The binder covers a patch of two helices and nearby loops on an alkylated DNA repair protein from Microscilla, where aromatic side chains lie among acidic and basic ones. It is a 64-residue minibinder that meets this surface with two helices of its own. All structures and effects on binding here are computed estimates, and none has been tested by experiment.

Target: MNTYFDNRLVIYQNYFDLKYCQQTFDKLLKEIKWLQKSHNNEGKIVDLPRLTANYGEKSYNYSGLVFNPEPWTDFLLELKTVAENLASVQFNALVLQYYRDGNDRVNWHSDDDSCVGTNPVIVSMSFGESRDFWVRHKTHHDDRHKFTLHSGDIVIMQGDMQHVYVHKVPIEKDKTEARLNLTFRKVVT

Starting binder: MKKEEIKEQLQILQKQLLRAMATVRNAEKAAGGSGDESAQRFLSLLLRVLRNQFREVAEVVRRM

Backbone model:
Amino acid sequence: MNTYFDNRLVIYQNYFDLKYCQQTFDKLLKEIKWLQKSHNNEGKIVDLPRLTANYGEKSYNYSGLVFNPEPWTDFLLELKTVAENLASVQFNALVLQYYRDGNDRVNWHSDDDSCVGTNPVIVSMSFGESRDFWVRHKTHHDDRHKFTLHSGDIVIMQGDMQHVYVHKVPIEKDKTEARLNLTFRKVVT
Amino acid sequence: MKKEEIKEQLQILQKQLLRAMATVRNAEKAAGGSGDESAQRFLSLLLRVLRNQFREVAEVVRRM
Repeated sequence: MNTYFDNRLVIYQNYFDLKYCQQTFDKLLKEIKWLQKSHNNEGKIVDLPRLTANYGEKSYNYSGLVFNPEPWTDFLLELKTVAENLASVQFNALVLQYYRDGNDRVNWHSDDDSCVGTNPVIVSMSFGESRDFWVRHKTHHDDRHKFTLHSGDIVIMQGDMQHVYVHKVPIEKDKTEARLNLTFRKVVT
Repeated sequence: MKKEEIKEQLQILQKQLLRAMATVRNAEKAAGGSGDESAQRFLSLLLRVLRNQFREVAEVVRRM
């Protein structure tokens, strides 16, 4: 495992082996209730450039909306168990993201919504195609770093990470295969 | 200390159990596709046993 930014970011490379990664990717594609979400961008309804799903135990508010998650499956509980053992934190919420190809992305953001508390511990798992993961200081924009996340990688974000840095998954036009991301969180409201 | 070494071995065992569970799921799918209901029932039971062992190992790791 490698640590960065005064232990705010921890990366376990190749935590899951190839066989488990292939089965996980295939099961999640088939079993997850993937949704196309949209947002209002200056009066225009725009689809998010990815598919998403929410699983967990608690309804929560995000940006004025109530989210009612799908219940855990036995398979998702396997992955949740690994995340909790690595982070020494109990999780009650999971957001999944499905990047269909290299045109799907997420812009610069922090995972700092009030429903996850002040200093959330967040565990992210990657399956399928590799994608770049950029991290940048919120105010010193030349302080930025590239990581490549591969199938079977686990990322932990902790401490005040969400207050100091932003992160993104950029477009990568040469990527034709899909990536799945699972992000475990603890909703506190 | 031996406690940290034990925890590391249990985490290795967790990964091995996850791999075994994946193998059993593949075999169960193959048995279902061939219509071998007896093999499929056995493999489903075996998967539950392995899942229980995975959970028990995870509980020990959590307490450490």

Each round mutates the working design, the best binder so far.

## Round 1

On binder helix 1, T23 grazes target K19, while R25 touches target Q23, K27 and F75 and forms a salt bridge with E78. On helix 2, R51 pairs with target D74. What does T23Y+R25Q+R51T do?

The variant is predicted to bind far worse and cannot be placed reliably. Losing both salt bridges is a plausible cause, though no mutation is isolated.

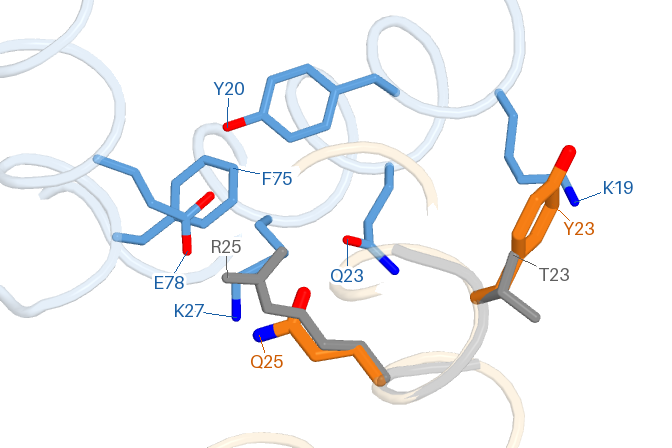
R25Q and T23Y overlaid on the earlier pose near target K19 and E78, with old side chains gray, new ones orange and target residues blue. Dashes in these pictures mark polar contacts in a single prediction; the discussion ignores those that don't recur across predictions.

## Round 2

V61, on binder helix 2, rests against target N85. How does V61S fare?

It is predicted to bind worse. Serine hardly reaches N85, and binder R55 loses its salt bridge to target D74. The smaller, polar side chain probably gives this end of the helix less support.

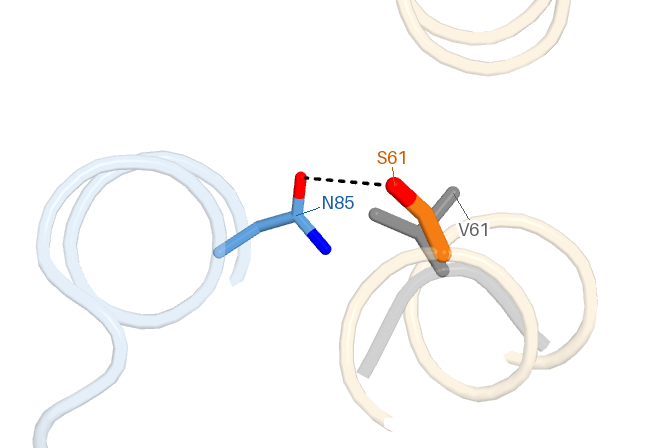
V61S beside target N85.

## Round 3

Binder R25 hydrogen-bonds to target Q23 as well as pairing with E78. What follows from R25T alone?

Binding is far less likely, by the model, and no dependable complex emerges. Threonine presumably lacks both the reach to lie along target F75 and the charge to complement E78.

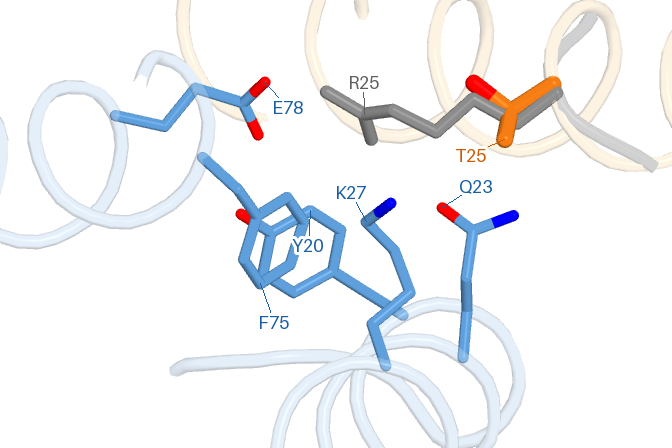
R25T overlaid on the earlier pose near target Q23, F75 and E78.

## Round 4

L18, on binder helix 1, nestles against target F16, Y20 and E78. What is the effect of L18M?

The variant is predicted to bind worse. Methionine keeps those partners and adds target V82, so the contacts do not explain the decline.

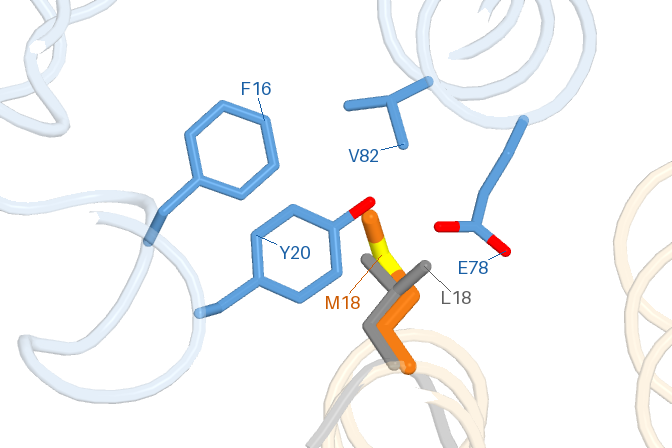
L18M among target F16, Y20, E78 and V82.

## Round 5

A22, on binder helix 1, lies against target Y20, while R25 and R51 pair with target E78 and D74. What happens with A22V+R25E+R51P?

It is predicted to bind far worse, with no trustworthy placement. Glutamate may repel E78, proline may disrupt helix 2 and valine may crowd Y20, but their effects cannot be separated.

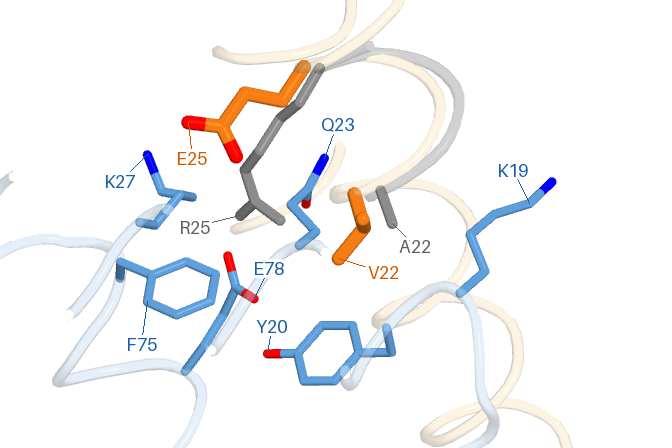
R25E and A22V overlaid on the earlier pose near target Y20 and E78.

## Round 6

Binder L18 and A22 both touch target Y20, and R62 on helix 2 skims target N85 and Q90. How does L18I+A22G+R62N compare?

By the model, it is far less likely to bind, and its position is uncertain. The fit around Y20 may suffer, and glycine tends to loosen helices.

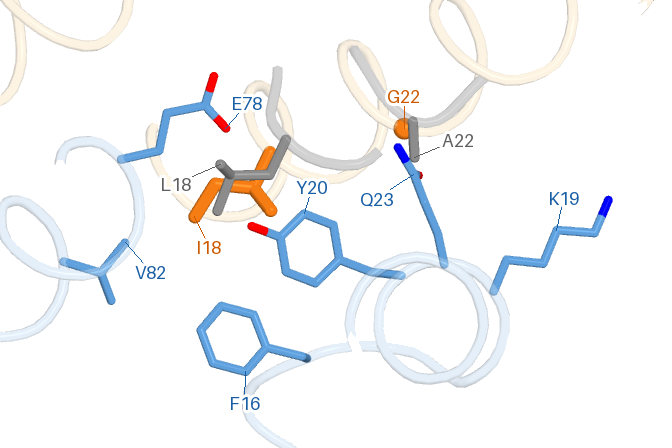
L18I and A22G near target F16, Y20 and Q23.

## Round 7

Along binder helix 1, K15 meets target Y15, A22 meets Y20 and T23 just reaches K19. What comes of K15Q+A22E+T23R?

The variant is predicted to bind far worse and finds no clear position. One possibility is that a charged glutamate fits poorly where alanine's methyl group meets the ring.

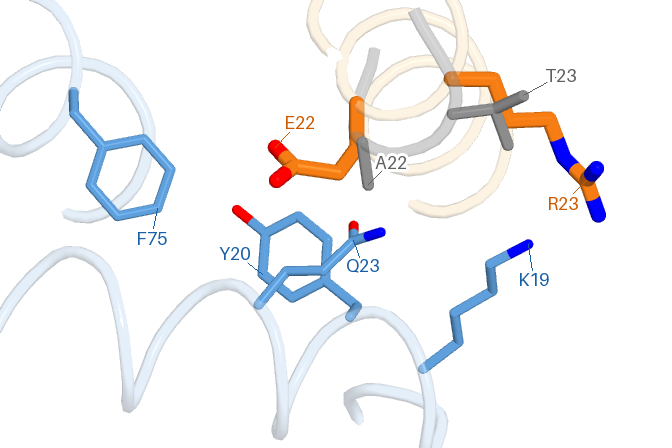
A22E and T23R near target K19, Y20 and Q23.

## Round 8

N26, on binder helix 1, hydrogen-bonds to target Q23. What does N26F do?

It makes binding far less likely, by the model, leaving no reliable contacts to inspect. Phenylalanine cannot make that bond, and its rigid ring may be hard to accommodate.

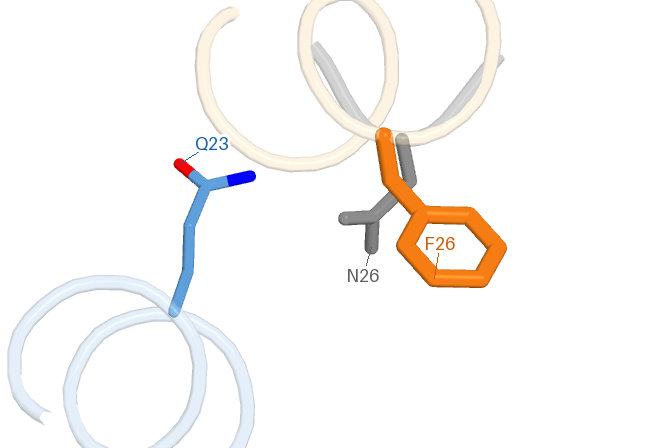
N26F overlaid on the earlier pose beside target Q23.

## Round 9

On binder helix 1, Q14 and N26 hydrogen-bond to target N85 and Q23, respectively. R19 pairs with target D17 but sits near the target's positive K19. How does Q14S+R19F+N26M fare?

It is predicted to bind better and becomes the working design. S14 has no steady contact, F19 lies against target F16, D17 and Y20, and M26 meets target K19. Binder K15 gains a hydrogen bond to the backbone of target Y15, and L18 reaches target V82.

Aromatic packing and relief of charge repulsion may outweigh the lost polar bonds, though no single mutation can be credited. The bond from N26 appears dispensable here, hinting that shape is the problem with N26F.

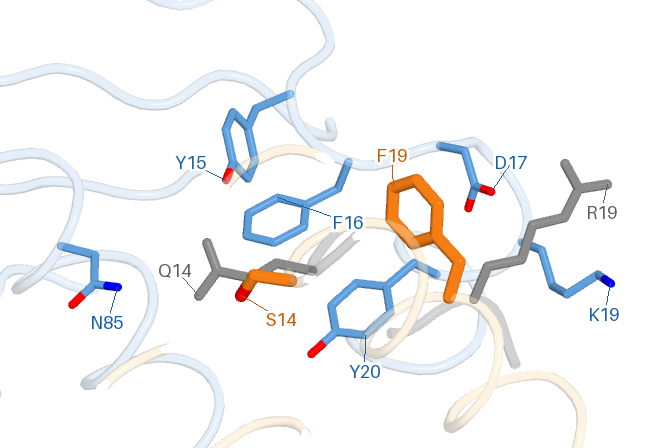
R19F and Q14S with target F16, D17, Y20 and N85.

## Round 10

Binder F19 now covers target F16 and Y20, R25 still pairs with target E78, and A58 on helix 2 has a backbone hydrogen bond with target N85. What follows from F19R+R25Q+A58L?

The variant is predicted to bind far worse, without a credible arrangement on the target. Removing the ring and the E78 salt bridge together probably contributes, and leucine might crowd N85.

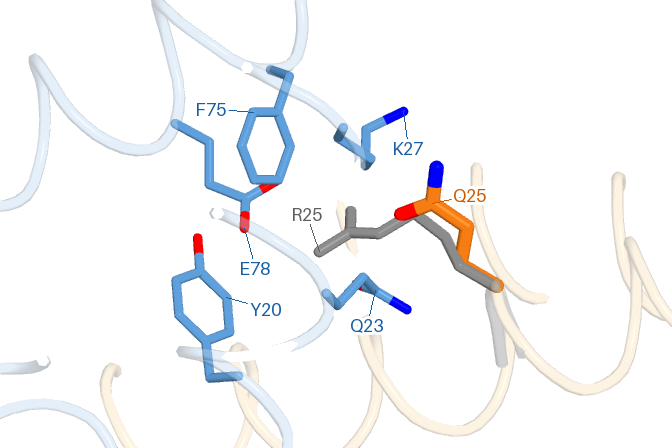
R25Q overlaid on the earlier pose near target Q23, F75 and E78.

## Round 11

Binder L18 now touches target V82 as well as F16, Y20 and E78. What does L18M do in this setting?

It is far less likely to bind, by the model. Methionine retains the other partners but loses E78. Given round 4, leucine's branched, less flexible shape probably matters more than any one contact.

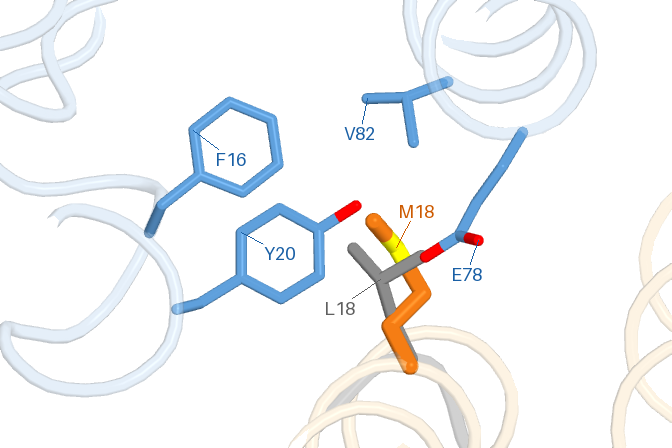
L18M with target F16, Y20, E78 and V82.

## Round 12

Binder K15 hydrogen-bonds to the backbone of target Y15. T23 hydrogen-bonds to target K19, which M26 also touches. How does K15F+T23Y+M26H turn out?

It is predicted to bind far worse, and its placement is unresolved. Phenylalanine cannot supply lysine's hydrogen bond, and the new rings may together be too bulky.

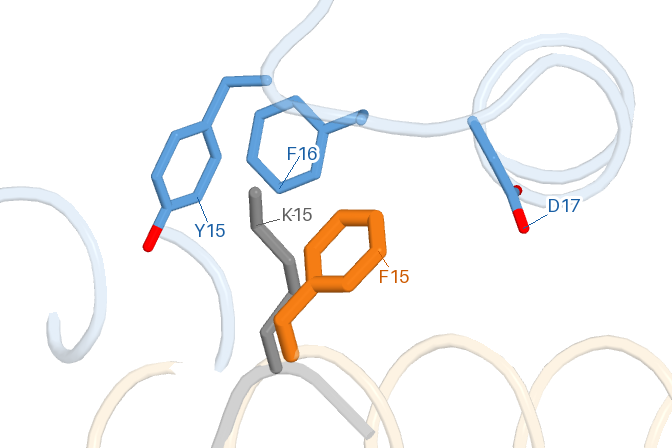
K15F near target Y15, F16 and D17.

## Round 13

Binder R25 spans target Q23, K27, F75 and E78. What happens with R25Q by itself?

Binding becomes far less likely, by the model. Glutamine merely brushes K27, while binder L18 loses target V82 and R55 loses target D74. New bonds from binder Q11 to the target N85 backbone and from R51 to E78 do not compensate. As with threonine, the likely deficit is arginine's length and charge.

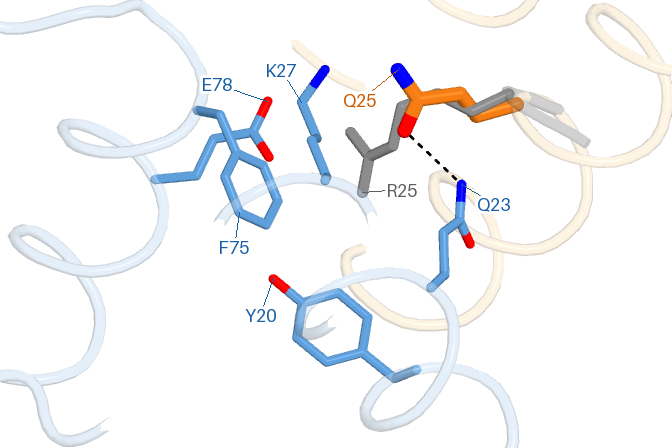
R25Q near target Q23, K27, F75 and E78.

## Round 14

Binder F19 sits against target F16, D17 and Y20. What is the effect of adding a hydroxyl through F19Y?

The variant is predicted to bind better and is carried forward as the working design. Tyrosine still touches D17 and Y20, though no longer F16, and hydrogen-bonds to the D17 backbone. That bond plausibly anchors the ring to the target loop.

Other shifts may contribute. Binder R51 gains a salt bridge to target E78, and R25 comes near the like charge of target K27. Binder L18 loses E78, while A22 and T23 lose their hydrogen bonds to target Q23 and K19.

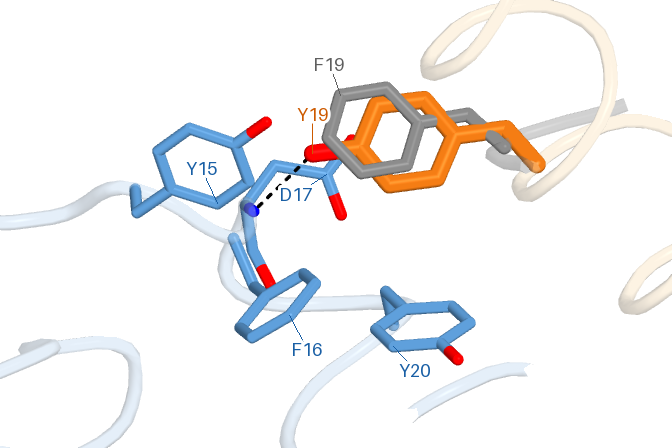
F19Y beside target F16, D17 and Y20.

## Round 15

Binder L18 remains against target F16 and Y20. How does its isomer fare in L18I?

It is predicted to bind worse. Isoleucine keeps Y20 but exchanges F16 for target E78. Branching closer to the backbone probably suits this aromatic patch less well.

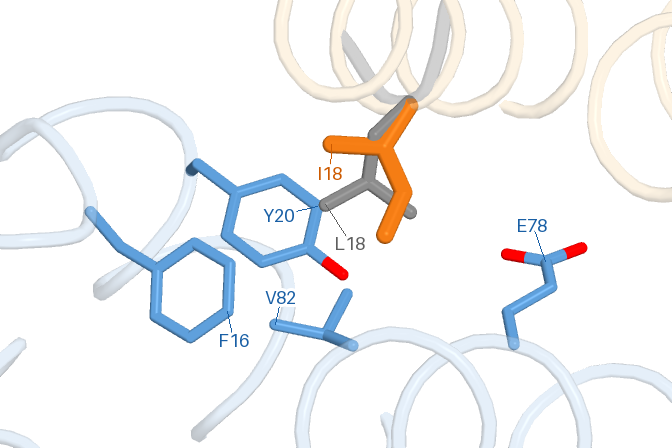
L18I among target F16, Y20, E78 and V82.

## Round 16

M21, on binder helix 1, lies along target E78. What does M21E do?

By the model, binding is far less likely, and no convincing complex forms. The likely reason is that a neutral packing partner becomes a negative charge beside another.

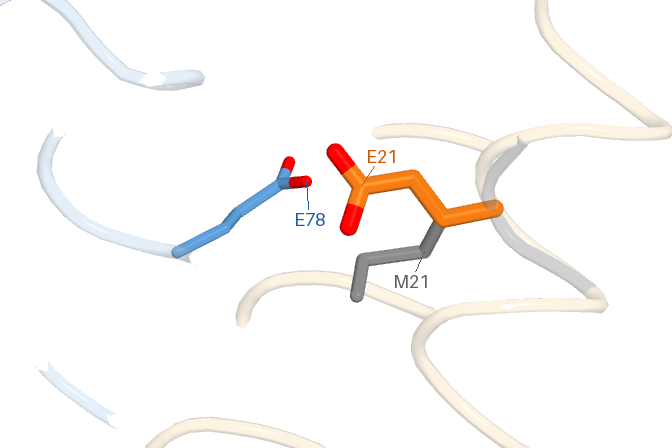
M21E overlaid on the earlier pose beside target E78.

## Round 17

Binder L18 touches target F16 and Y20. On helix 2, F54 meets target E78 and T81, and A58 grazes T81 and N85. What comes of L18F+F54L+A58S?

It is predicted to bind far worse and cannot be positioned with confidence. Extra bulk at 18 and less at 54 may spoil the fit, although neither is isolated.

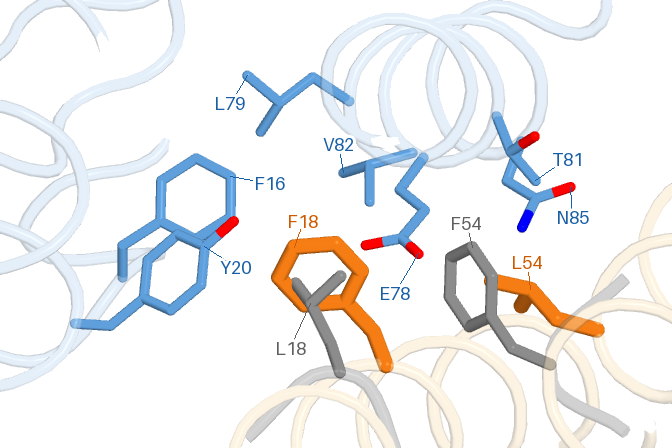
L18F and F54L near target F16, Y20, E78 and T81.

## Round 18

Binder M21 and F54 both touch target E78, and A22 adjoins target Y20. How does M21H+A22Q+F54M compare?

It is far less likely to bind, by the model, with no settled placement. More polar residues at 21 and 22, or the missing ring at 54, could weaken the packing.

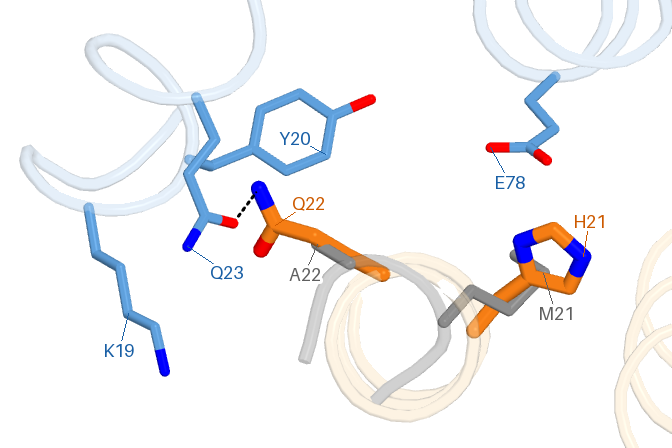
A22Q and M21H near target Y20, Q23 and E78.

## What this target wants

The best design overall comes from round 14 and carries Q14S+R19Y+N26M relative to the start.

Final binder: MKKEEIKEQLQILSKQLLYAMATVRMAEKAAGGSGDESAQRFLSLLLRVLRNQFREVAEVVRRM

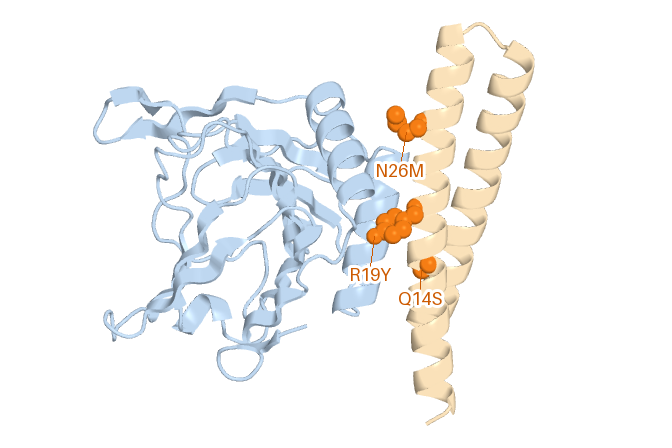
The final complex, with the target pale blue, the binder pale orange and side chains that differ from the start as orange spheres.

On binder helix 1, the predictions favor leucine at 18 against target F16 and Y20, and tyrosine at 19 to combine ring packing with a bond to the target D17 backbone. They also favor neutral methionine at 21 and long, positive arginine at 25, both beside target E78. Flexible methionine is accepted at 26. On helix 2, valine at 61 is preferred to serine against target N85.

Binder K15, A22, R51 and F54 supply a hydrogen bond, a small nonpolar contact, salt bridges and a ring, respectively. The case for keeping them is less direct, since they change only in combinations.

The predictions argue against shortening and neutralizing binder R25, placing an acid at 21 or phenylalanine at 26, and replacing L18 even with methionine or isoleucine.